The target is a PTS EIIB type-3 domain-containing protein from Bacilli, possibly a single domain of it: MKVLLACGGGMSSSILAENLVAEAKKNGDEDFYMEATGTEAVGLKMQQEDWDALLLAPQVSFRKAHLQKEADAKGIPLIPIEGVLYTPMGIPDLYRLVKESVGK

The starting binder is a nanobody: EVQLVESGGGLVQPGGSLRLSCAASGFDSSPGITGWFRQAPGQEREFVAWIFLDEDFSYYSDSAKGRFTISRDNAKNTVYLQMNSLKPEDTGVYFCAKWSLSSSTPKAEESWGQGTQVTVSS

The two are predicted to dock like this:
Amino acid sequence: MKVLLACGGGMSSSILAENLVAEAKKNGDEDFYMEATGTEAVGLKMQQEDWDALLLAPQVSFRKAHLQKEADAKGIPLIPIEGVLYTPMGIPDLYRLVKESVGK
Amino acid sequence: EVQLVESGGGLVQPGGSLRLSCAASGFDSSPGITGWFRQAPGQEREFVAWIFLDEDFSYYSDSAKGRFTISRDNAKNTVYLQMNSLKPEDTGVYFCAKWSLSSSTPKAEESWGQGTQVTVSS
Repeated sequence: MKVLLACGGGMSSSILAENLVAEAKKNGDEDFYMEATGTEAVGLKMQQEDWDALLLAPQVSFRKAHLQKEADAKGIPLIPIEGVLYTPMGIPDLYRLVKESVGK
Repeated sequence: EVQLVESGGGLVQPGGSLRLSCAASGFDSSPGITGWFRQAPGQEREFVAWIFLDEDFSYYSDSAKGRFTISRDNAKNTVYLQMNSLKPEDTGVYFCAKWSLSSSTPKAEESWGQGTQVTVSS
């Protein structure tokens, strides 16, 4: 599973992305790949590679309508991350949400 | 390595205010997230608010929105939770947690404080 995270670009968002990858590994999902990028670069990333889902960090939630169009054009789900899940305690639930949304 | 110490808890009447502090001690220069969580007796720990230490963004639970404000002072390695309009259901032990990268691993390091008691009673 290959997921793209649209975020604000800070190291804190990178930390949370690394924790989601670690959660996937704990669940036996060794092929789980995730990359964080700024919202301005999402279009380019989506043109360059195929993704299974587009995740939207809470600090850039105002970009949802635009990014939904990008996801729809590629036929993949947009998953807005509620801030309660964007925490250490929310990571296991976030992983389950992502798996369910992608259908695997 | 990093120790978190909560302070500022106490007994307060409904409608009152408290300001909690979460001070980080020890060696810690990493960016990250600091959050406040609370636990009432016999219940699971629940999220209250969190703040990025390197971005201008914070997030609140539905129960905290409009009443609580999280803030930070990076020079003092301290995060604050200003709690206004307190209700009896806000009673519990309030914990801070910090989630930061270590210099030697990509996996975030998680630290918890010991908690500070907040009691809102008429």

Residues are numbered sequentially along each chain, not by an antibody scheme. The site on the target brings together a mostly helical stretch from Gly10 to Asn19, a loop bearing Pro58 and Gln59, and a loop and helix running from Glu82 to Met89. Every structure and outcome here is computed, and none has been measured. Each mutant is compared with the parent, the best design so far, and all swaps are in the nanobody.

The first mutant changes serine 100 to arginine in CDR3, where the serine grazes target Ile15. The modelled interaction is essentially unchanged, and the parent stays. The arginine finds no steady partner on the target.

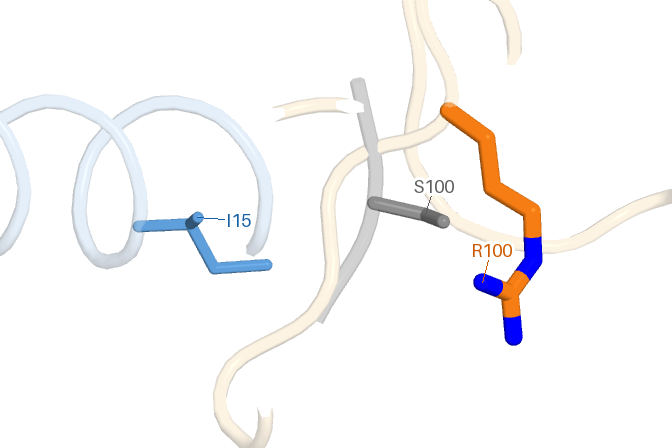
Serine 100 to arginine beside target Ile15, with the old side chain gray, the new one orange and the target blue. Each close-up shows one of several predicted models, with close polar atoms joined by dashes; the discussion ignores those that don't recur across predictions.

Glycine 32 to serine in CDR1 comes with glutamate 55 to proline in CDR2. The glycine backbone hydrogen-bonds to target Ser12, while the glutamate lies against target Gly10 and hydrogen-bonds to target Gln59. This mutant is expected to be a far weaker binder. It has no reliable placement on the target; both swaps restrict the backbone and may distort their loops.

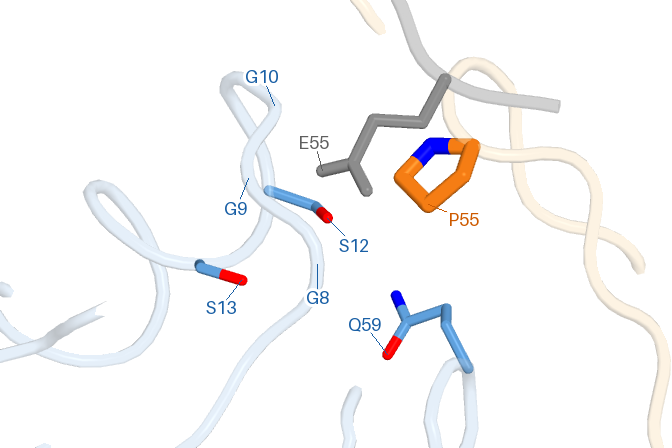
Glutamate 55 to proline, with target Gly10, Ser12 and Gln59.

Isoleucine 33 to glutamate is paired with serine 102 to alanine. The CDR1 isoleucine rests on target Leu16, and the CDR3 serine has no lasting contact. The pair comes out behind in the prediction. The binding geometry is uncertain, but a charge would plausibly sit poorly against leucine.

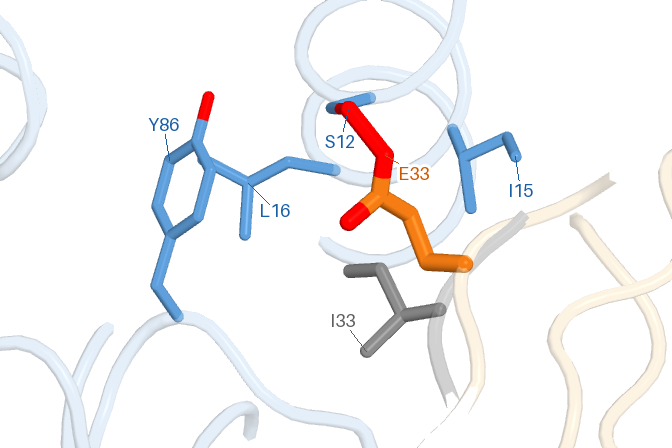
Isoleucine 33 to glutamate, with target Ile15, Leu16 and Tyr86.

Proline 31 to isoleucine and leucine 53 to glutamine replace a CDR1 residue lying on target Met11 and a CDR2 residue brushing target Ser12. The prediction puts this mutant level with the parent, which is retained. Ile31 still meets the methionine, Gln53 has no steady contact, and binder Ala108 settles against target Ile15. Both swapped positions seem tolerant.

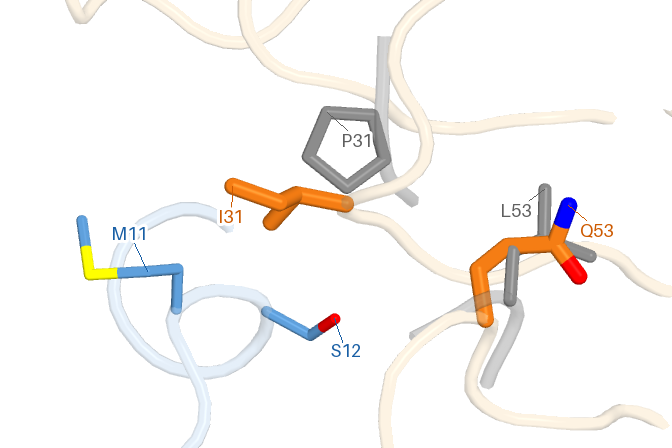
Proline 31 to isoleucine and leucine 53 to glutamine, with target Met11 and Ser12.

Isoleucine 33 to glutamate returns alongside tryptophan 99 to tyrosine in CDR3. The original side chains touch target Leu16 and Pro88, respectively. The modelled interaction gets weaker, and no dependable pose emerges. A smaller ring may cover the proline less well, but its effect cannot be separated from the glutamate's.

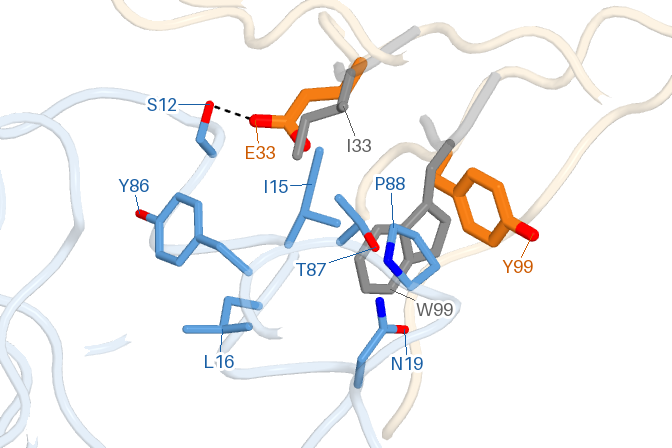
Tryptophan 99 to tyrosine and isoleucine 33 to glutamate, with target Leu16, Tyr86 and Pro88.

Another mutant combines tryptophan 99 to arginine, at the contact with target Pro88, and alanine 108 to valine, where CDR3 skims target Ile15 and Asn19. It falls far behind in the prediction and cannot be placed with confidence. Losing aromatic packing on proline could be responsible, as could crowding by valine.

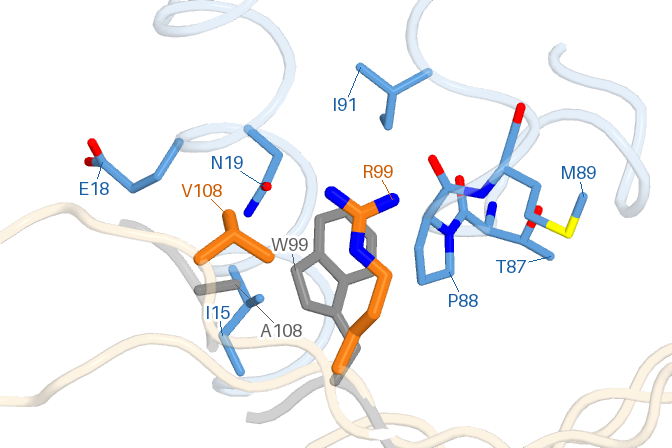
Tryptophan 99 to arginine and alanine 108 to valine, laid onto the parent's pose, with target Ile15, Asn19 and Pro88.

Tryptophan 50 to asparagine accompanies glutamate 110 to isoleucine. The CDR2 tryptophan hydrogen-bonds to the backbone of target Gly83 and presses against target Tyr86 and Thr87; the CDR3 glutamate has no steady partner. A weaker binder is expected. The pose is unresolved, but asparagine probably cannot replace the broad indole surface, though the other swap may also matter.

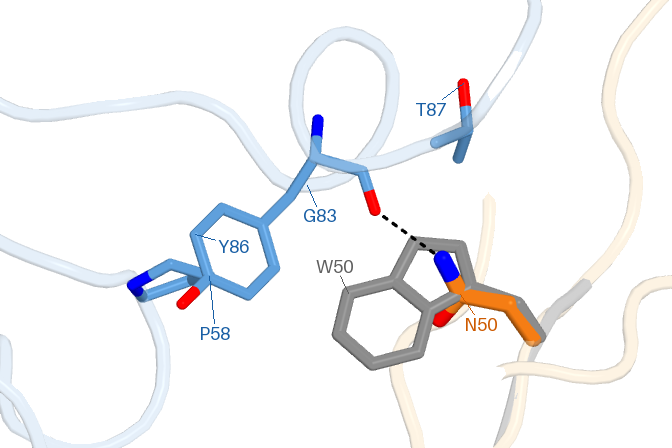
Tryptophan 50 to asparagine, with target Gly83, Tyr86 and Thr87.

Glutamate 55 to threonine alters only the residue that meets target Gly10 and Gln59. The mutant comes out behind in the prediction, with no well-defined pose. Threonine may be too short to reach the glutamine.

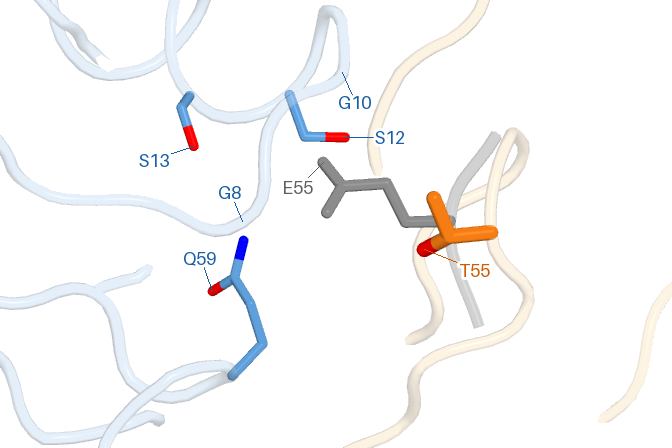
Glutamate 55 to threonine, with target Gly10 and Gln59.

Proline 31 to aspartate puts a charge at the contact with target Met11. Predicted binding holds steady, and the parent stays. The aspartate keeps that contact and binder Ala108 gains one with target Ile15, perhaps offsetting the loss of hydrogen bonds from binder Gly32 and Asp54 to target Ser12.

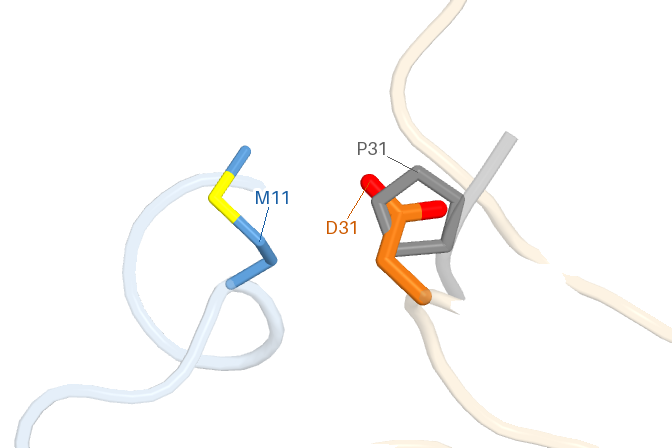
Proline 31 to aspartate, with target Met11.

Glutamate 55 to histidine brings a ring to the position facing target Gly10 and Gln59. The modelled interaction gets weaker. No trustworthy structure results, but a polar side chain alone seems insufficient to stand in for glutamate.

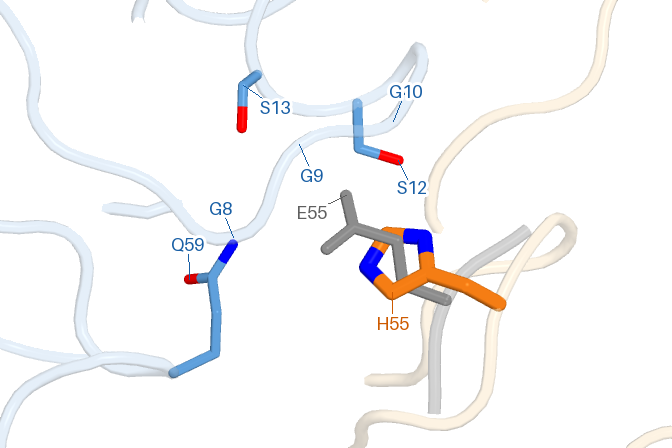
Glutamate 55 to histidine, with target Gly10, Ser13 and Gln59.

Glutamate 55 to proline now appears by itself, replacing the same partner of target Gly10 and Gln59. It is expected to be a weaker binder, and its placement is uncertain. Proline cannot supply the side-chain hydrogen bond. The setback is smaller than when glycine 32 also becomes serine, suggesting that the serine adds a cost in that pairing.

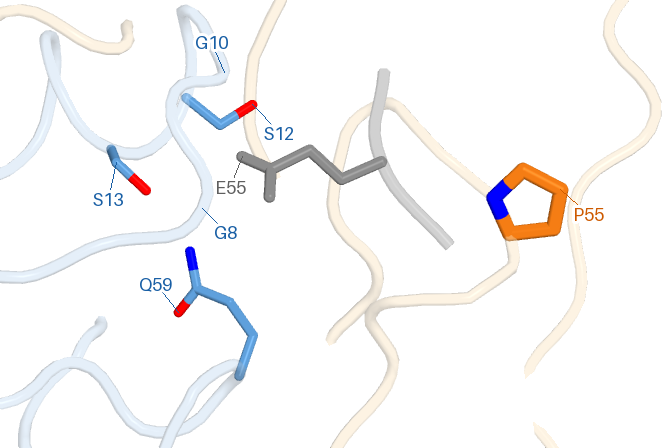
Glutamate 55 to proline, laid onto the parent's pose, with target Gly10 and Gln59.

Isoleucine 33 to glutamate is likewise taken alone, at the contact with target Leu16. It comes out behind in the prediction, again without a reliable pose. This swap could therefore account for both earlier losses that include it, probably because burying a carboxylate against a nonpolar surface is costly.

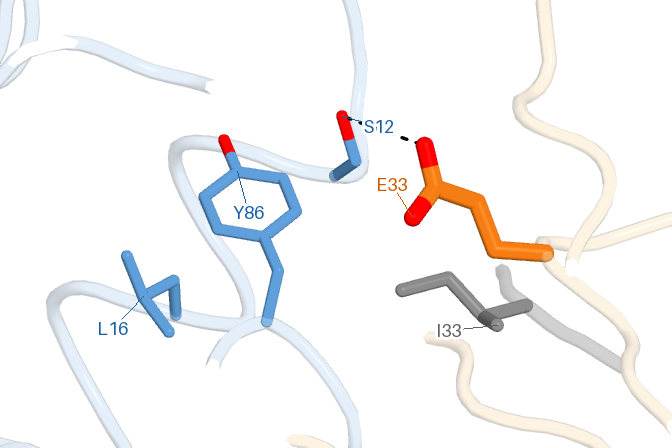
Isoleucine 33 to glutamate, with target Ser12, Leu16 and Tyr86.

Glycine 32 to threonine is joined by proline 106 to histidine. The glycine backbone bonds to target Ser12, and the CDR3 proline just reaches target Glu18. The modelled interaction is about as strong as before, so neither swap is kept. Thr32 grazes target Ile15 instead, and His106 stays peripheral. Binder Asp54 loses a hydrogen bond to target Ser12, while binder Tyr59 trades packing on target Val84 for a possibly compensating bond to the target's Gly83 backbone.

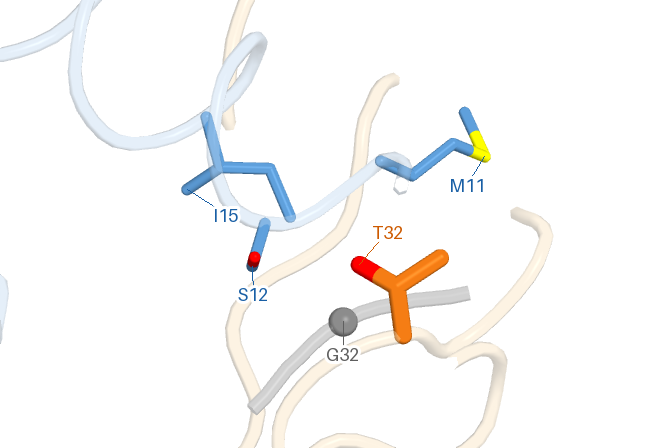
Glycine 32 to threonine, with target Met11, Ser12 and Ile15.

Serine 100 to tryptophan enlarges a residue that only brushes target Ile15. This mutant is expected to be a far stronger binder and becomes the parent. The tryptophan itself still hardly touches the target, so its contacts do not explain the gain. Elsewhere, binder Ile33 picks up target Ile15 and Tyr86, and framework Phe37 reaches target Thr87, while binder Pro31, Trp50 and Tyr59 lose some packing. The ring may help seat the nanobody's loops in a way that arginine does not.

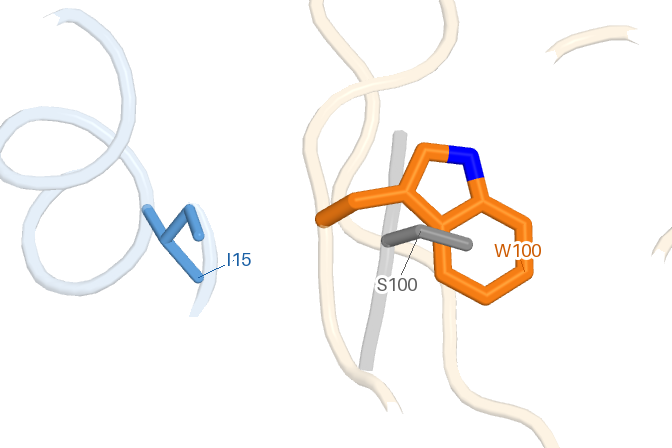
Serine 100 to tryptophan, with target Ile15.

Tyrosine 59 to tryptophan changes a CDR2 residue lying against target Gly83. The modelled interaction gets weaker, and the swap is dropped. The larger ring also reaches target Pro58, but binder Gly32 and Asp54 lose hydrogen bonds to target Ser12, and binder Ile33 shifts from target Ile15 to Ser12. The extra bulk may displace the rest of the interface.

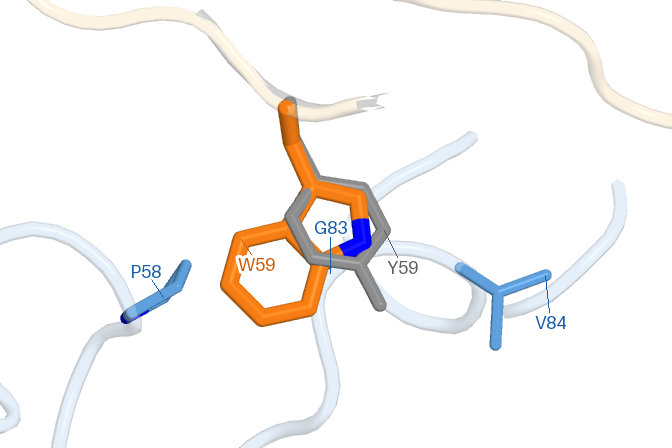
Tyrosine 59 to tryptophan, with target Pro58, Gly83 and Val84.

Phenylalanine 52 to methionine and tyrosine 59 to glutamine come together in CDR2. The phenylalanine sits among target Ser12, Gln59 and Tyr86, and the tyrosine on target Gly83. The mutant comes out ahead in the prediction, and both swaps are carried forward. Met52 keeps the ring's partners. The binder's new Gln59 touches target Pro58 and hydrogen-bonds to target Glu82 and the Gly83 backbone, while binder Trp50 regains target Thr87. A slim amide plausibly suits this polar loop, although neither swap can be credited alone.

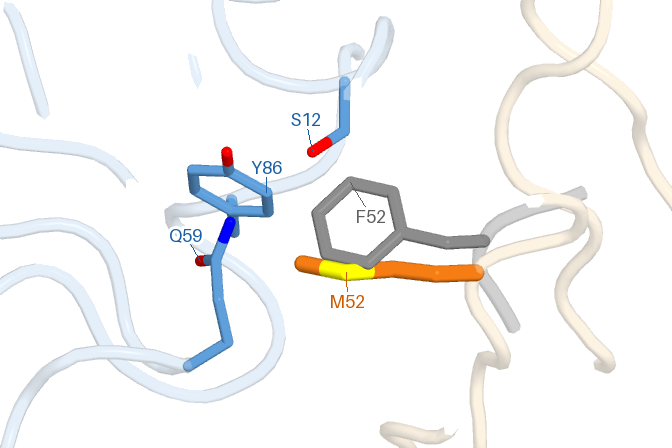
Phenylalanine 52 to methionine, with target Ser12, Gln59 and Tyr86.

Serine 58 to threonine is combined with proline 106 to glycine. The CDR2 serine has no stable contact, and the proline skims target Glu18. The modelled interaction gets stronger, making this the parent. Neither new residue adds a contact, but binder Trp99 gains target Ile15 as binder Leu101 leaves it, and binder Glu110 meets target Pro88. Binder Gln59 now rests on target Glu82 without that hydrogen bond. The benefit is probably indirect, perhaps a more pliable CDR3 or a steadier CDR2.

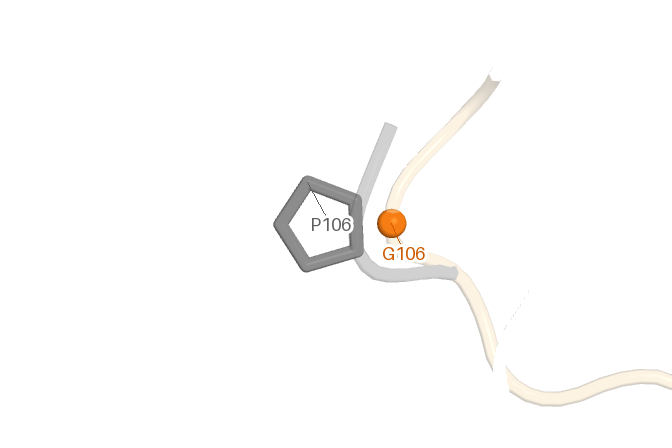
Proline 106 to glycine, with no target residue near enough to draw.

Glutamate 55 to tyrosine comes with leucine 101 to lysine. In this parent the glutamate only grazes target Gln59, and the CDR3 leucine lies across target Met11 and Glu18. A far weaker binder is expected, and the parent stands. Yet Tyr55 hydrogen-bonds to the backbone of target Gly8 and Gly9, and Lys101 forms a hydrogen bond with target Ser14 and a salt bridge with target Glu18. These contacts do not explain the loss. It agrees with the other replacements of glutamate 55, though stripping water from the lysine may also carry a cost.

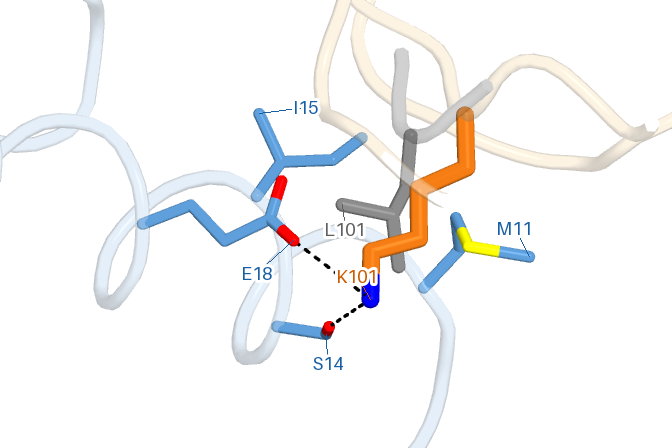
Leucine 101 to lysine, with target Met11, Ser14, Ile15 and Glu18.

The best design overall carries Met52, Thr58, Gln59, Trp100 and Gly106, and is predicted, with a confidently modelled interface, to bind far more strongly than the start: EVQLVESGGGLVQPGGSLRLSCAASGFDSSPGITGWFRQAPGQEREFVAWIMLDEDFTQYSDSAKGRFTISRDNAKNTVYLQMNSLKPEDTGVYFCAKWWLSSSTGKAEESWGQGTQVTVSS

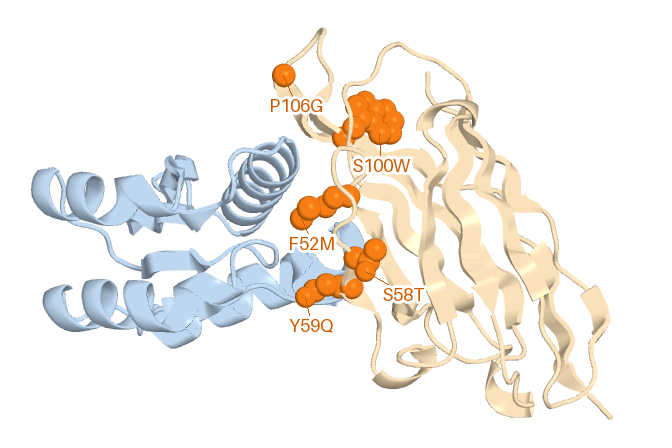
The final complex, with the target pale blue, the binder pale orange and side chains that differ from the start as orange spheres.

Against this target, the predictions favor a largely nonpolar binding face. Binder Ile33, Trp50 and Met52 gather around target Tyr86, binder Trp99 covers target Ile15 and Pro88, and binder Phe57 lies on the target's Pro58 loop. Framework Phe37 and Phe47 extend this packing along the target from Gly83 to Met89. Hydrogen bonds to the target backbone complete the fit, from binder Trp50 and Gln59 to Gly83 and from binder Asp54 to Met11.

In the nanobody, the predictions also favor tryptophan at 100 and glutamate at 55, although both make little direct contact in the final model. Methionine 52 with glutamine 59, and threonine 58 with glycine 106, are supported only as pairs, while position 31 accepts varied side chains. The changes they advise against are a negative charge at 33, tryptophan at 59, replacement of glutamate 55 and, less certainly, loss of the tryptophans at 50 and 99.